# Editing a minibinder against a fungal pectate lyase

The starting design was an 86-residue minibinder that lay against a pectate lyase from Dikarya, using mainly its first two helices and the loop between them.

Target sequence: MFSKPTFAAAAVLAALPTALGCLGYEGGLPTPTSTKKISAPIYVRAGQVFDGGWAKYDRSPTSCNGQQEGGEKDTAFVLEKGATLRNVIIGKTAGEGVYCLGGGCNIEFVWFEDVCEDAISIKEDKAGDVTWIVGGGAYHASDKIIQHNGCGKVNIINFYAEDYGKVYRSCGTCQKCAREVYVEGVTARKGGEVVGITKANGDKATLKNVCTDAKTPCQNYSGPGVKDGAC

Starting binder: MILEGKKGSKRFRRSLEIFKRVLSKNVPRQIKLSFIKNLIYLAKKNKSLEAAKELEEYVKSNPELKDPEVEKQFKEAIKELEELQQ

Folding the sequences together gives this model.
Amino acid sequence: MFSKPTFAAAAVLAALPTALGCLGYEGGLPTPTSTKKISAPIYVRAGQVFDGGWAKYDRSPTSCNGQQEGGEKDTAFVLEKGATLRNVIIGKTAGEGVYCLGGGCNIEFVWFEDVCEDAISIKEDKAGDVTWIVGGGAYHASDKIIQHNGCGKVNIINFYAEDYGKVYRSCGTCQKCAREVYVEGVTARKGGEVVGITKANGDKATLKNVCTDAKTPCQNYSGPGVKDGAC
Amino acid sequence: MILEGKKGSKRFRRSLEIFKRVLSKNVPRQIKLSFIKNLIYLAKKNKSLEAAKELEEYVKSNPELKDPEVEKQFKEAIKELEELQQ
Repeated sequence: MFSKPTFAAAAVLAALPTALGCLGYEGGLPTPTSTKKISAPIYVRAGQVFDGGWAKYDRSPTSCNGQQEGGEKDTAFVLEKGATLRNVIIGKTAGEGVYCLGGGCNIEFVWFEDVCEDAISIKEDKAGDVTWIVGGGAYHASDKIIQHNGCGKVNIINFYAEDYGKVYRSCGTCQKCAREVYVEGVTARKGGEVVGITKANGDKATLKNVCTDAKTPCQNYSGPGVKDGAC
Repeated sequence: MILEGKKGSKRFRRSLEIFKRVLSKNVPRQIKLSFIKNLIYLAKKNKSLEAAKELEEYVKSNPELKDPEVEKQFKEAIKELEELQQ
């Protein structure tokens, strides 16, 4: 009579890198408290706080034209230097999401349900200016979520990205200057690199506690669209 | 690291750990307060009274984080969560 001891093969996969070396915000688009249709960008002045109370903002008519470069008039929100935007969901009909003009913006728990062009563009900031992107997330960005055109620093903390080209891109065709990005506690899935920079311009990137399936989380470029190894 | 079995979601625990690291940096106070408000929101979403109380005790131990709006949100969240346990 044959008896085999039965071994339960326990695969110990619990708490792998996500628990020990990877801390990231786990998705989940907030349920909108209401939907607001806007026919033009909402401008947030320096020192002002716009708190959307978790409402969703849709451009109506749509300003999303999937193949044409957008501008300020195609955004949902335009932030002046020192302005704060918080607790909003940006709908799919905005051609551009949020412009931060001059840097020094605070973008707090802002969600992009379906990114048309760029979700967030930081423009005209100078060395020493610091923009904070804290919380929130973005879905379905065919190219970039966060485009950095100016010359300052961008902090991206506690952010979720899914189905994207790049989470952050230092502009390859803009004014030549050293740009800086700090990324912590970010989850980036089903996309390309987390950050793209140009080290030859003096760009610096710091990535901490990033949860990603990206093969090259920090991508160096030697020219516009010309990949040149890891950072 | 938070021990397994503590109340609260994985999302709450990850965000709390990020916040603790952010607290030690030169981050604007407004941003720190926004983090706390979002953590209160997560404790409510997860219906976790234990997470809300843990967060409140942590915030109370950091005097620079004292804020009337945050205190109001803690009071409201804890009351709501206590009522859910009836």

Helix 1 followed the target loop around L23–G27 and reached target N158 and G185. The connecting loop rested on target W132 and Y182, while helix 2 covered target N106, E108, F109 and V134. All structures and binding outcomes here were computed predictions, not assay measurements.

## Round 1: E17W/I31Q/S34E

Binder E17 touched target L23, I31 lay against target N106, E108 and V134, and S34 hydrogen-bonded to E108. The replacements were predicted to destabilize the complex severely, and no reliable binding mode emerged. Putting a carboxylate beside target E108 and a polar group against V134 may both have hurt.

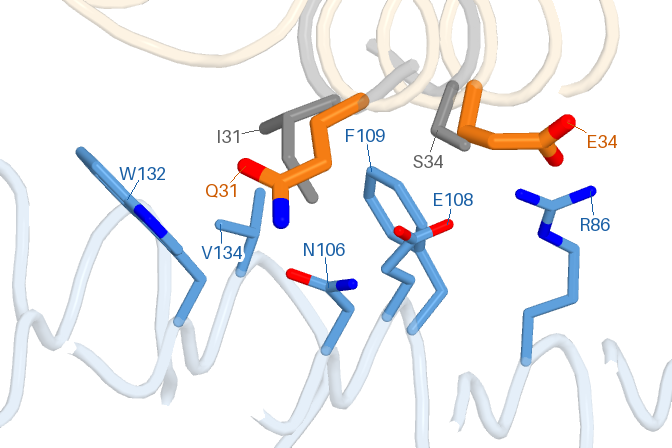
I31Q and S34E overlaid on the earlier pose near target E108 and V134, with old side chains gray, new ones orange and target residues blue. Here and below, any dashes link polar atoms that lie close in one sampled model; the text follows the consensus of the predictions, so the two can differ.

## Round 2: I2A/I18L/N26G

Binder I18 contacted target L23, N158 and G185, N26 grazed target W132, and I2 had no lasting contact. This combination was predicted to stabilize the complex greatly and became the reference. L18 reached target I157, N158, E184 and G185, while A2 and G26 added no contacts. Leucine, which branches farther from the backbone, may have fitted better, though its effect was not isolated.

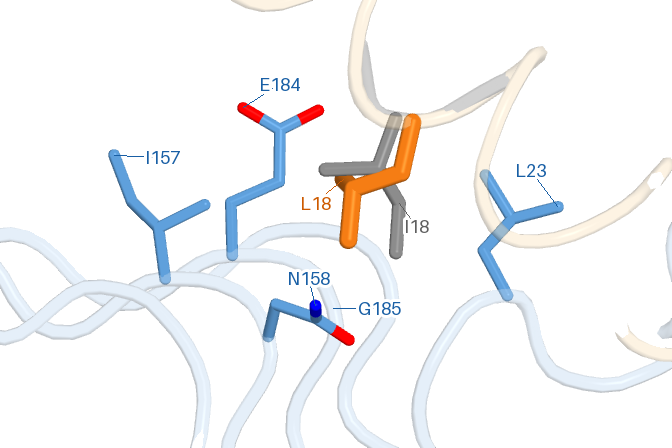
I18L among target L23, I157, N158, E184 and G185.

## Round 3: R14Y/V27A/N38I

Binder R14 hydrogen-bonded to the backbone of target L20 and C22, V27 touched target W132, and N38 touched target F109. Strong destabilization was predicted. The binder shifted, with Y14 bonding to target E184 and N209 instead, while A27 and I38 kept their partners. Arginine's hold on the loop backbone may have helped set the pose.

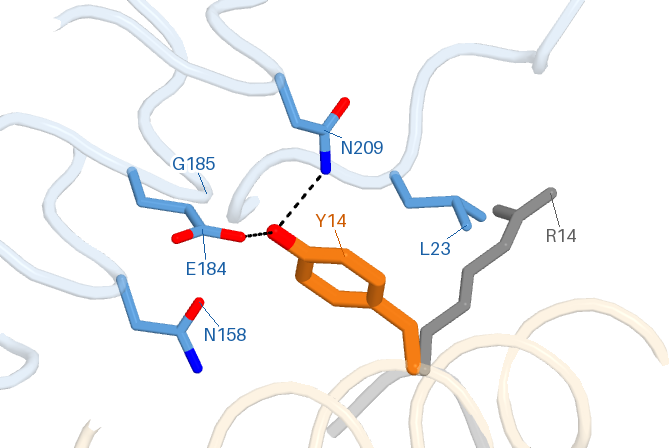
R14Y near target L23, E184 and N209, with the old binder overlaid on the new pose.

## Round 4: R11Y/V22I

Binder R11 hydrogen-bonded to the backbone of target L23 and G24, and V22 rested on target I157. The pair was predicted to destabilize the complex heavily. No trustworthy pose remained, so contacts could not show whether lost hydrogen bonds or crowding was responsible.

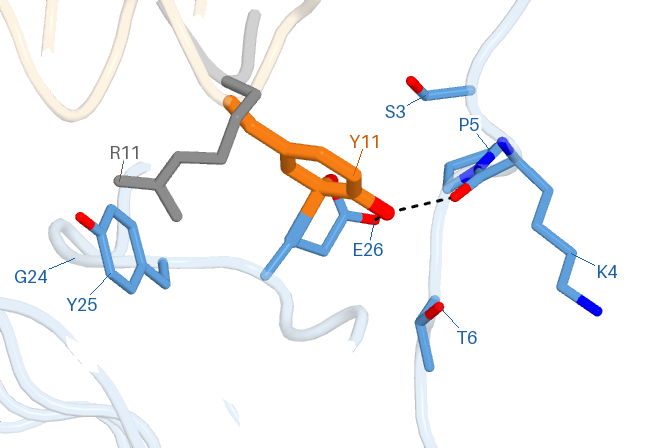
R11Y with target G24, Y25, E26 and the S3–T6 segment.

## Round 5: R14V/N38F

Binder R14 held the target backbone at L20 and C22, and N38 met target F109. The prediction was a much less stable complex. V14 touched only target L23, F38 stayed on F109, and the pose moved, breaking binder K25's hydrogen bond to target Y182. Valine's side chain cannot donate hydrogen bonds, which probably loosened the hold on the loop.

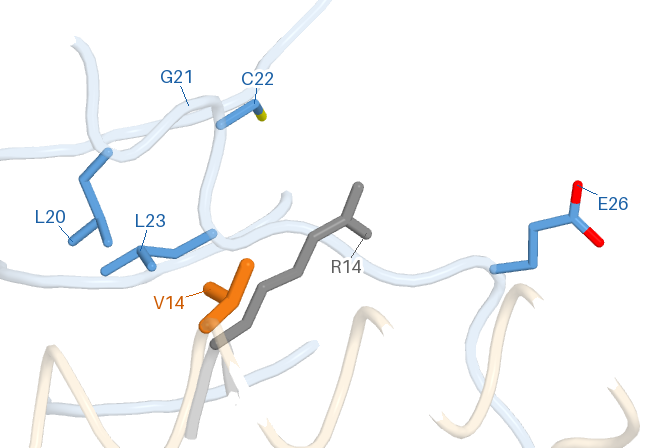
R14V beside target L20, C22, L23 and E26.

## Round 6: L18V/K25L/N38H

Binder L18 contacted target I157, N158, E184 and G185, K25 hydrogen-bonded to target Y182, and N38 touched target F109. Together these replacements were predicted to destabilize the complex markedly. V18 reached only target L23 and N158, and L25 merely brushed its neighbors. H38 gained a hydrogen bond to target Y25 and contact with W54, apparently too little to offset those losses.

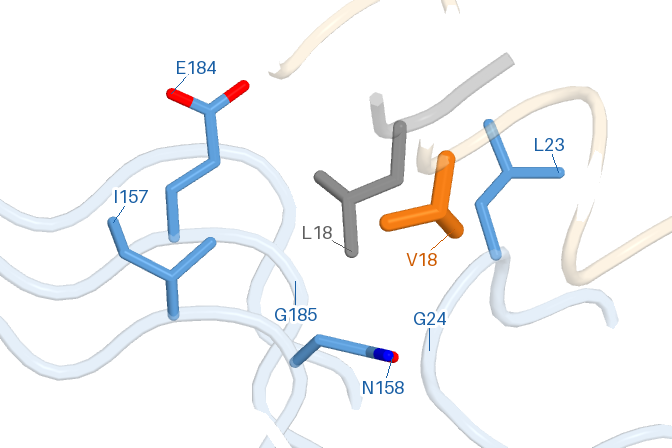
L18V with target L23, I157, N158, E184 and G185.

## Round 7: K10R/R11N

Binder K10 had no persistent contact by now, while R11 bonded to the backbone of target L23 and G24. The pair was predicted to stabilize the complex and was carried forward. R10 formed a salt bridge with target E26, and N11 lay against target Y25, bonding to the backbone of E26 and G27. Binder R14 gained a bond to target G24's backbone, so the shorter asparagine may have made room for it.

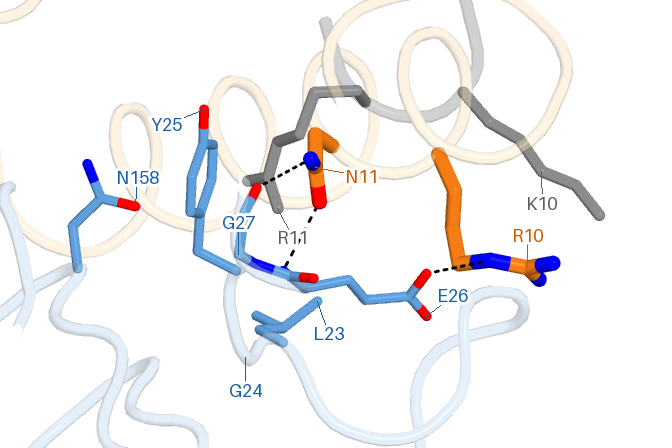
K10R and R11N along target L23–G27.

## Round 8: L3F/S9Q/I36V

Binder L3 skimmed target G27 and G28, while S9 and I36 had no steady partners. A more stable complex was predicted, making this the new reference. F3 settled against target Y25, P30 and W54, and binder M1 reached target T31. Since Q9 and V36 stayed off the interface, a phenyl ring meeting that ring-rich patch was the likeliest explanation, though untested alone.

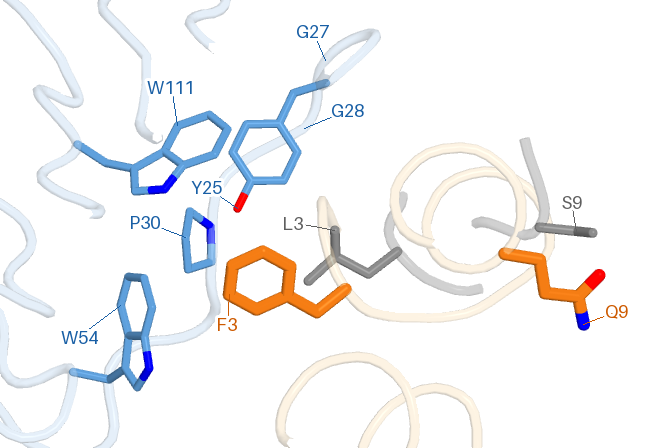
L3F and S9Q, with target Y25, P30 and W54.

## Round 9: R10M/E17Q/R21Y

Binder R10 formed a salt bridge with target E26, E17 touched target T18 and L23, and R21 also touched L23. These replacements were predicted to destabilize the complex. M10 still met E26 but could not pair with its charge, Q17 lost T18, and Y21 only grazed target E184. The missing salt bridge and thinner coverage of the loop plausibly both mattered.

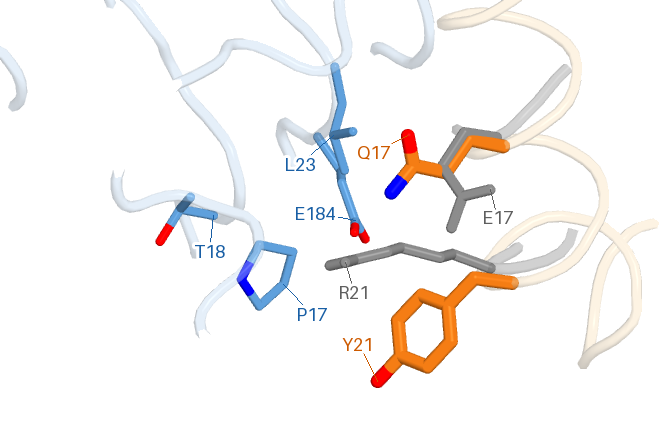
E17Q and R21Y near target T18, L23 and E184.

## Round 10: F35S/I78F

Binder F35 lay against target F109, V134 and N158, whereas I78, in helix 4, had no regular contact. Predicted stability fell. S35 hardly reached F109 and V134, and F78 remained off the interface. Serine probably left this hydrophobic patch underfilled, although F78 could have affected the binder's fold.

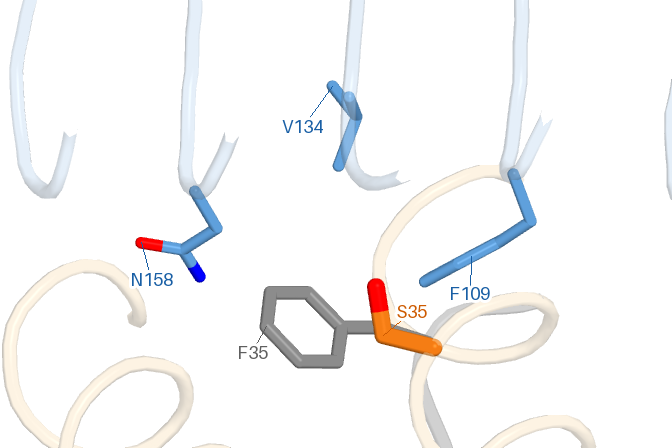
F35S facing target F109, V134 and N158.

## Round 11: R14K/I31F/Y41L

Binder R14 now bonded to target T187 and the backbone of C22 and G24, and formed a salt bridge with E26. Binder I31 covered target N106, E108, W132 and V134, and Y41 touched target W54. The set was predicted to destabilize the complex substantially. F31 and L41 kept the same partners. K14 retained C22 and the salt bridge but lost G24 and T187, suggesting that charge alone could not replace arginine's branched array of donors.

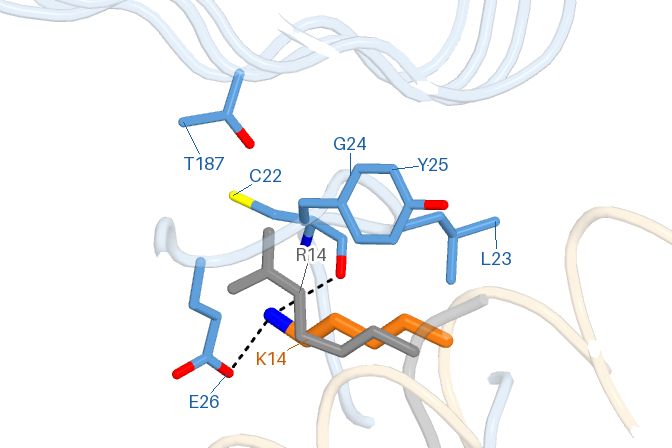
R14K with target C22, G24, E26 and T187.

## Round 12: E4P/N11R/E17D

Binder E4 brushed target T31, N11 engaged target Y25, E26 and G27, and E17 touched target T18 and L23. A large loss of stability was predicted. R11 preserved asparagine's contacts, but D17 scarcely reached L23 and P4 had no steady partner. Binder residues 1–3 also lost contacts, perhaps because proline constrained the N-terminal backbone.

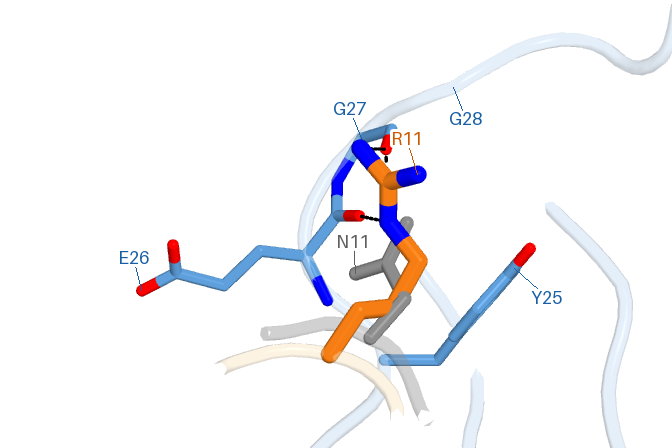
N11R beside target Y25–G28.

## Round 13: E17V/L18H/R21M

Binder E17, L18 and R21 all touched target L23, with E17 also reaching target T18, and L18 reaching target I157, N158, E184 and G185. The complex was predicted to be far less stable. V17 kept only L23, H18 kept only G185, and M21 grazed target E184 and N209. Histidine's flat, polar ring probably fitted leucine's site poorly.

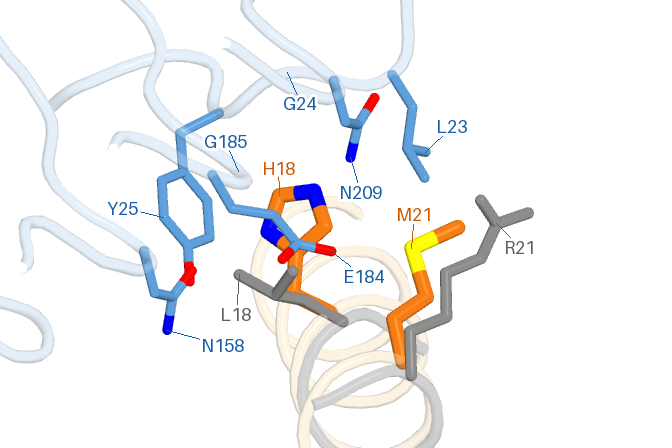
L18H and R21M near target L23, E184, G185 and N209.

## Round 14: M1F/A2L/L18K

Binder M1 touched target T31, A2 lay along target G28–P30 and W111 with a backbone hydrogen bond to L29, and L18 sat between target L23 and I157. The replacements were predicted to destabilize the complex sharply. F1 only brushed T31, and L2 lost the backbone bond. K18 kept leucine's neighbors and bonded to L23's backbone, but partly burying its charge may have been costly.

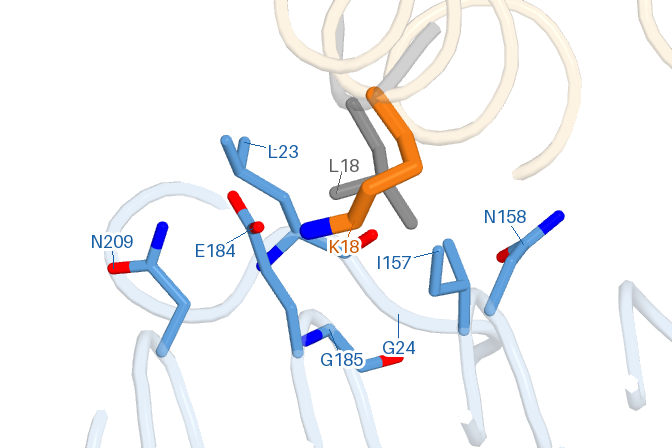
L18K among target L23, I157, N158, E184 and G185.

## Round 15: R14H/N38I

Binder R14 engaged target C22–G24, E26 and T187, while N38 touched target F109 and by now hydrogen-bonded to Y25. Major destabilization was predicted. H14 kept bonds to the C22 and G24 backbone but lost the E26 salt bridge and the T187 bond. I38 reached target V134 but lost Y25. Both positions gave up polar interactions, a likely cause.

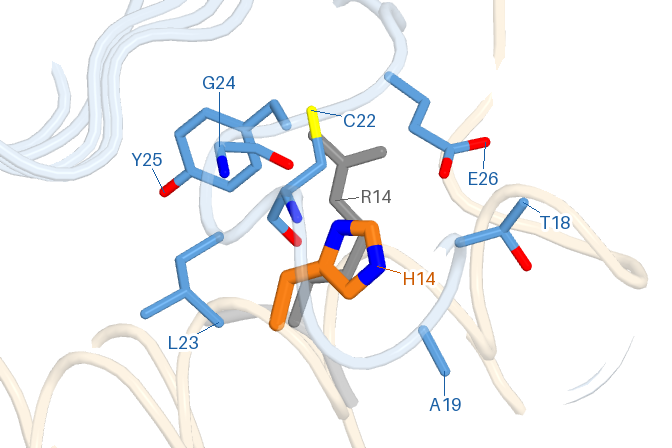
R14H beside target C22–E26.

## Round 16: A2S/F3I/E17N

Binder A2 lay along target G28–P30 and W111, F3 met target Y25, P30 and W54, and E17 touched target T18 and L23. This set was predicted to destabilize the complex. Neither S2 nor I3 held a lasting contact, and N17 just skimmed L23. The N-terminus apparently let go after losing its nonpolar fit.

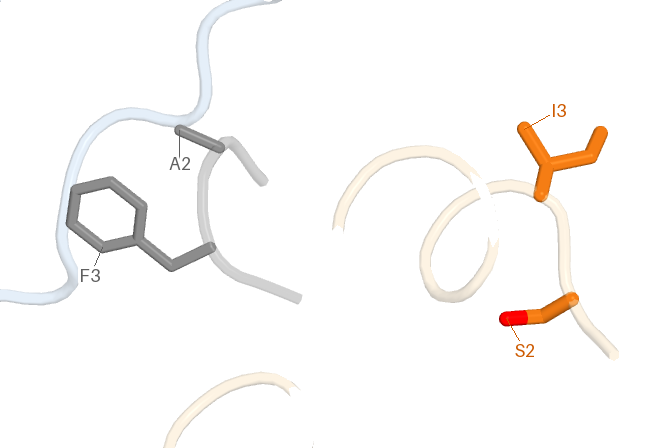
A2S and F3I, with the old binder overlaid on the new pose and no target residue close enough to draw.

## Round 17: F3I/S15K

Binder F3 rested on target Y25, P30 and W54, and S15 lightly touched target G24, Y25 and N158. The model predicted a less stable complex. K15 gained firmer contact with Y25 and a hydrogen bond to N158, but I3 disengaged and binder M1 and A2 lost contacts. With alanine still at position 2, this suggested that the N-terminus depended on the aromatic ring.

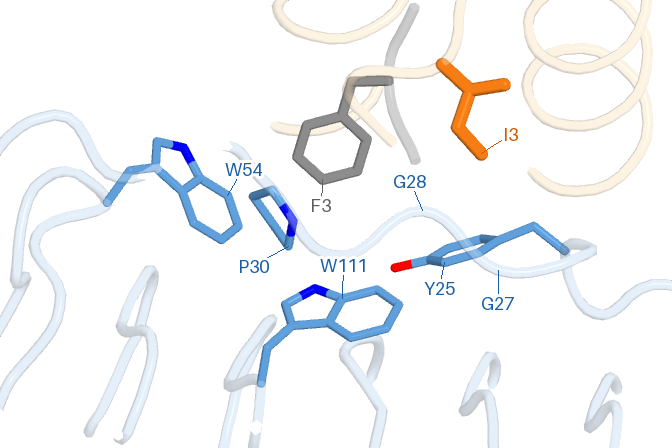
F3I near target Y25, P30 and W54.

## Round 18: K25H/V27F/N38L

Binder K25 bonded to target Y182 and formed a salt bridge with E184, despite lying near target K208. Binder V27 touched target W132, and N38 engaged target Y25 and F109. The combination was predicted to destabilize the complex considerably. H25 hydrogen-bonded to Y182 and E184 without the salt bridge, L38 lost Y25, and F27 spread onto target I157 and Y182. Binder R14 also lost contacts, so the added bulk may have nudged helix 1 out of position.

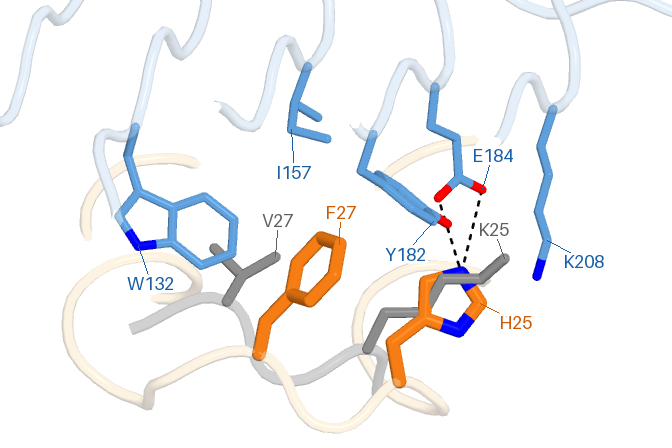
K25H and V27F with target W132, I157, Y182, E184 and K208.

## What this target wants from a binder

The best design came from round 8 and carried I2A/L3F/S9Q/K10R/R11N/I18L/N26G/I36V. It was predicted to form a much more stable complex than the start, with a confidently modelled interface.

Final binder: MAFEGKKGQRNFRRSLELFKRVLSKGVPRQIKLSFVKNLIYLAKKNKSLEAAKELEEYVKSNPELKDPEVEKQFKEAIKELEELQQ

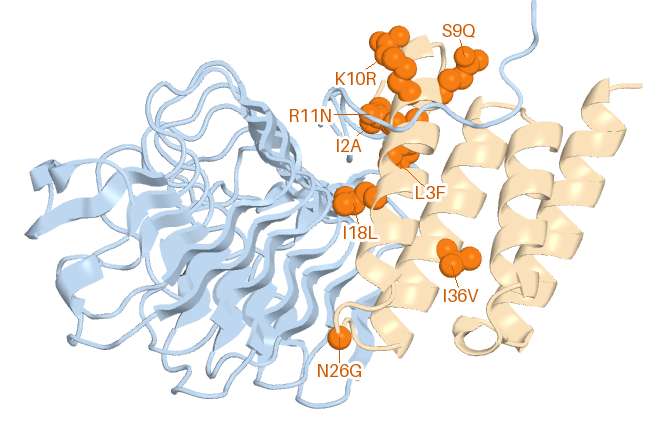
The final complex, with the target pale blue, the binder pale orange and side chains that differ from the start as orange spheres.

Every round changed several residues, so preferences at individual positions remain inferences. Along the target's C22–G27 loop, the predictions favored hydrogen-bond donors for its exposed backbone and positive charge for E26, supplied by binder R10, N11 and especially R14. Binder E17 and R21 helped cover target L23.

They also favored well-matched nonpolar side chains: binder A2 against target G28–P30, F3 against target Y25, P30 and W54, L18 between target L23 and I157, and I31 and F35 around target V134. Binder V27 and P28 covered target W132. Polar groups completed the modelled interface, with binder K25 at target Y182 and E184, S34 at target E108, and N38 at target Y25.

The predictions argued against replacing binder R14, even with lysine, putting a shorter or polar side chain at 18, removing the ring at 3 or 35, making 38 hydrophobic, or placing an acid beside target E108. New contacts at one spot repeatedly failed to make up for established ones lost elsewhere.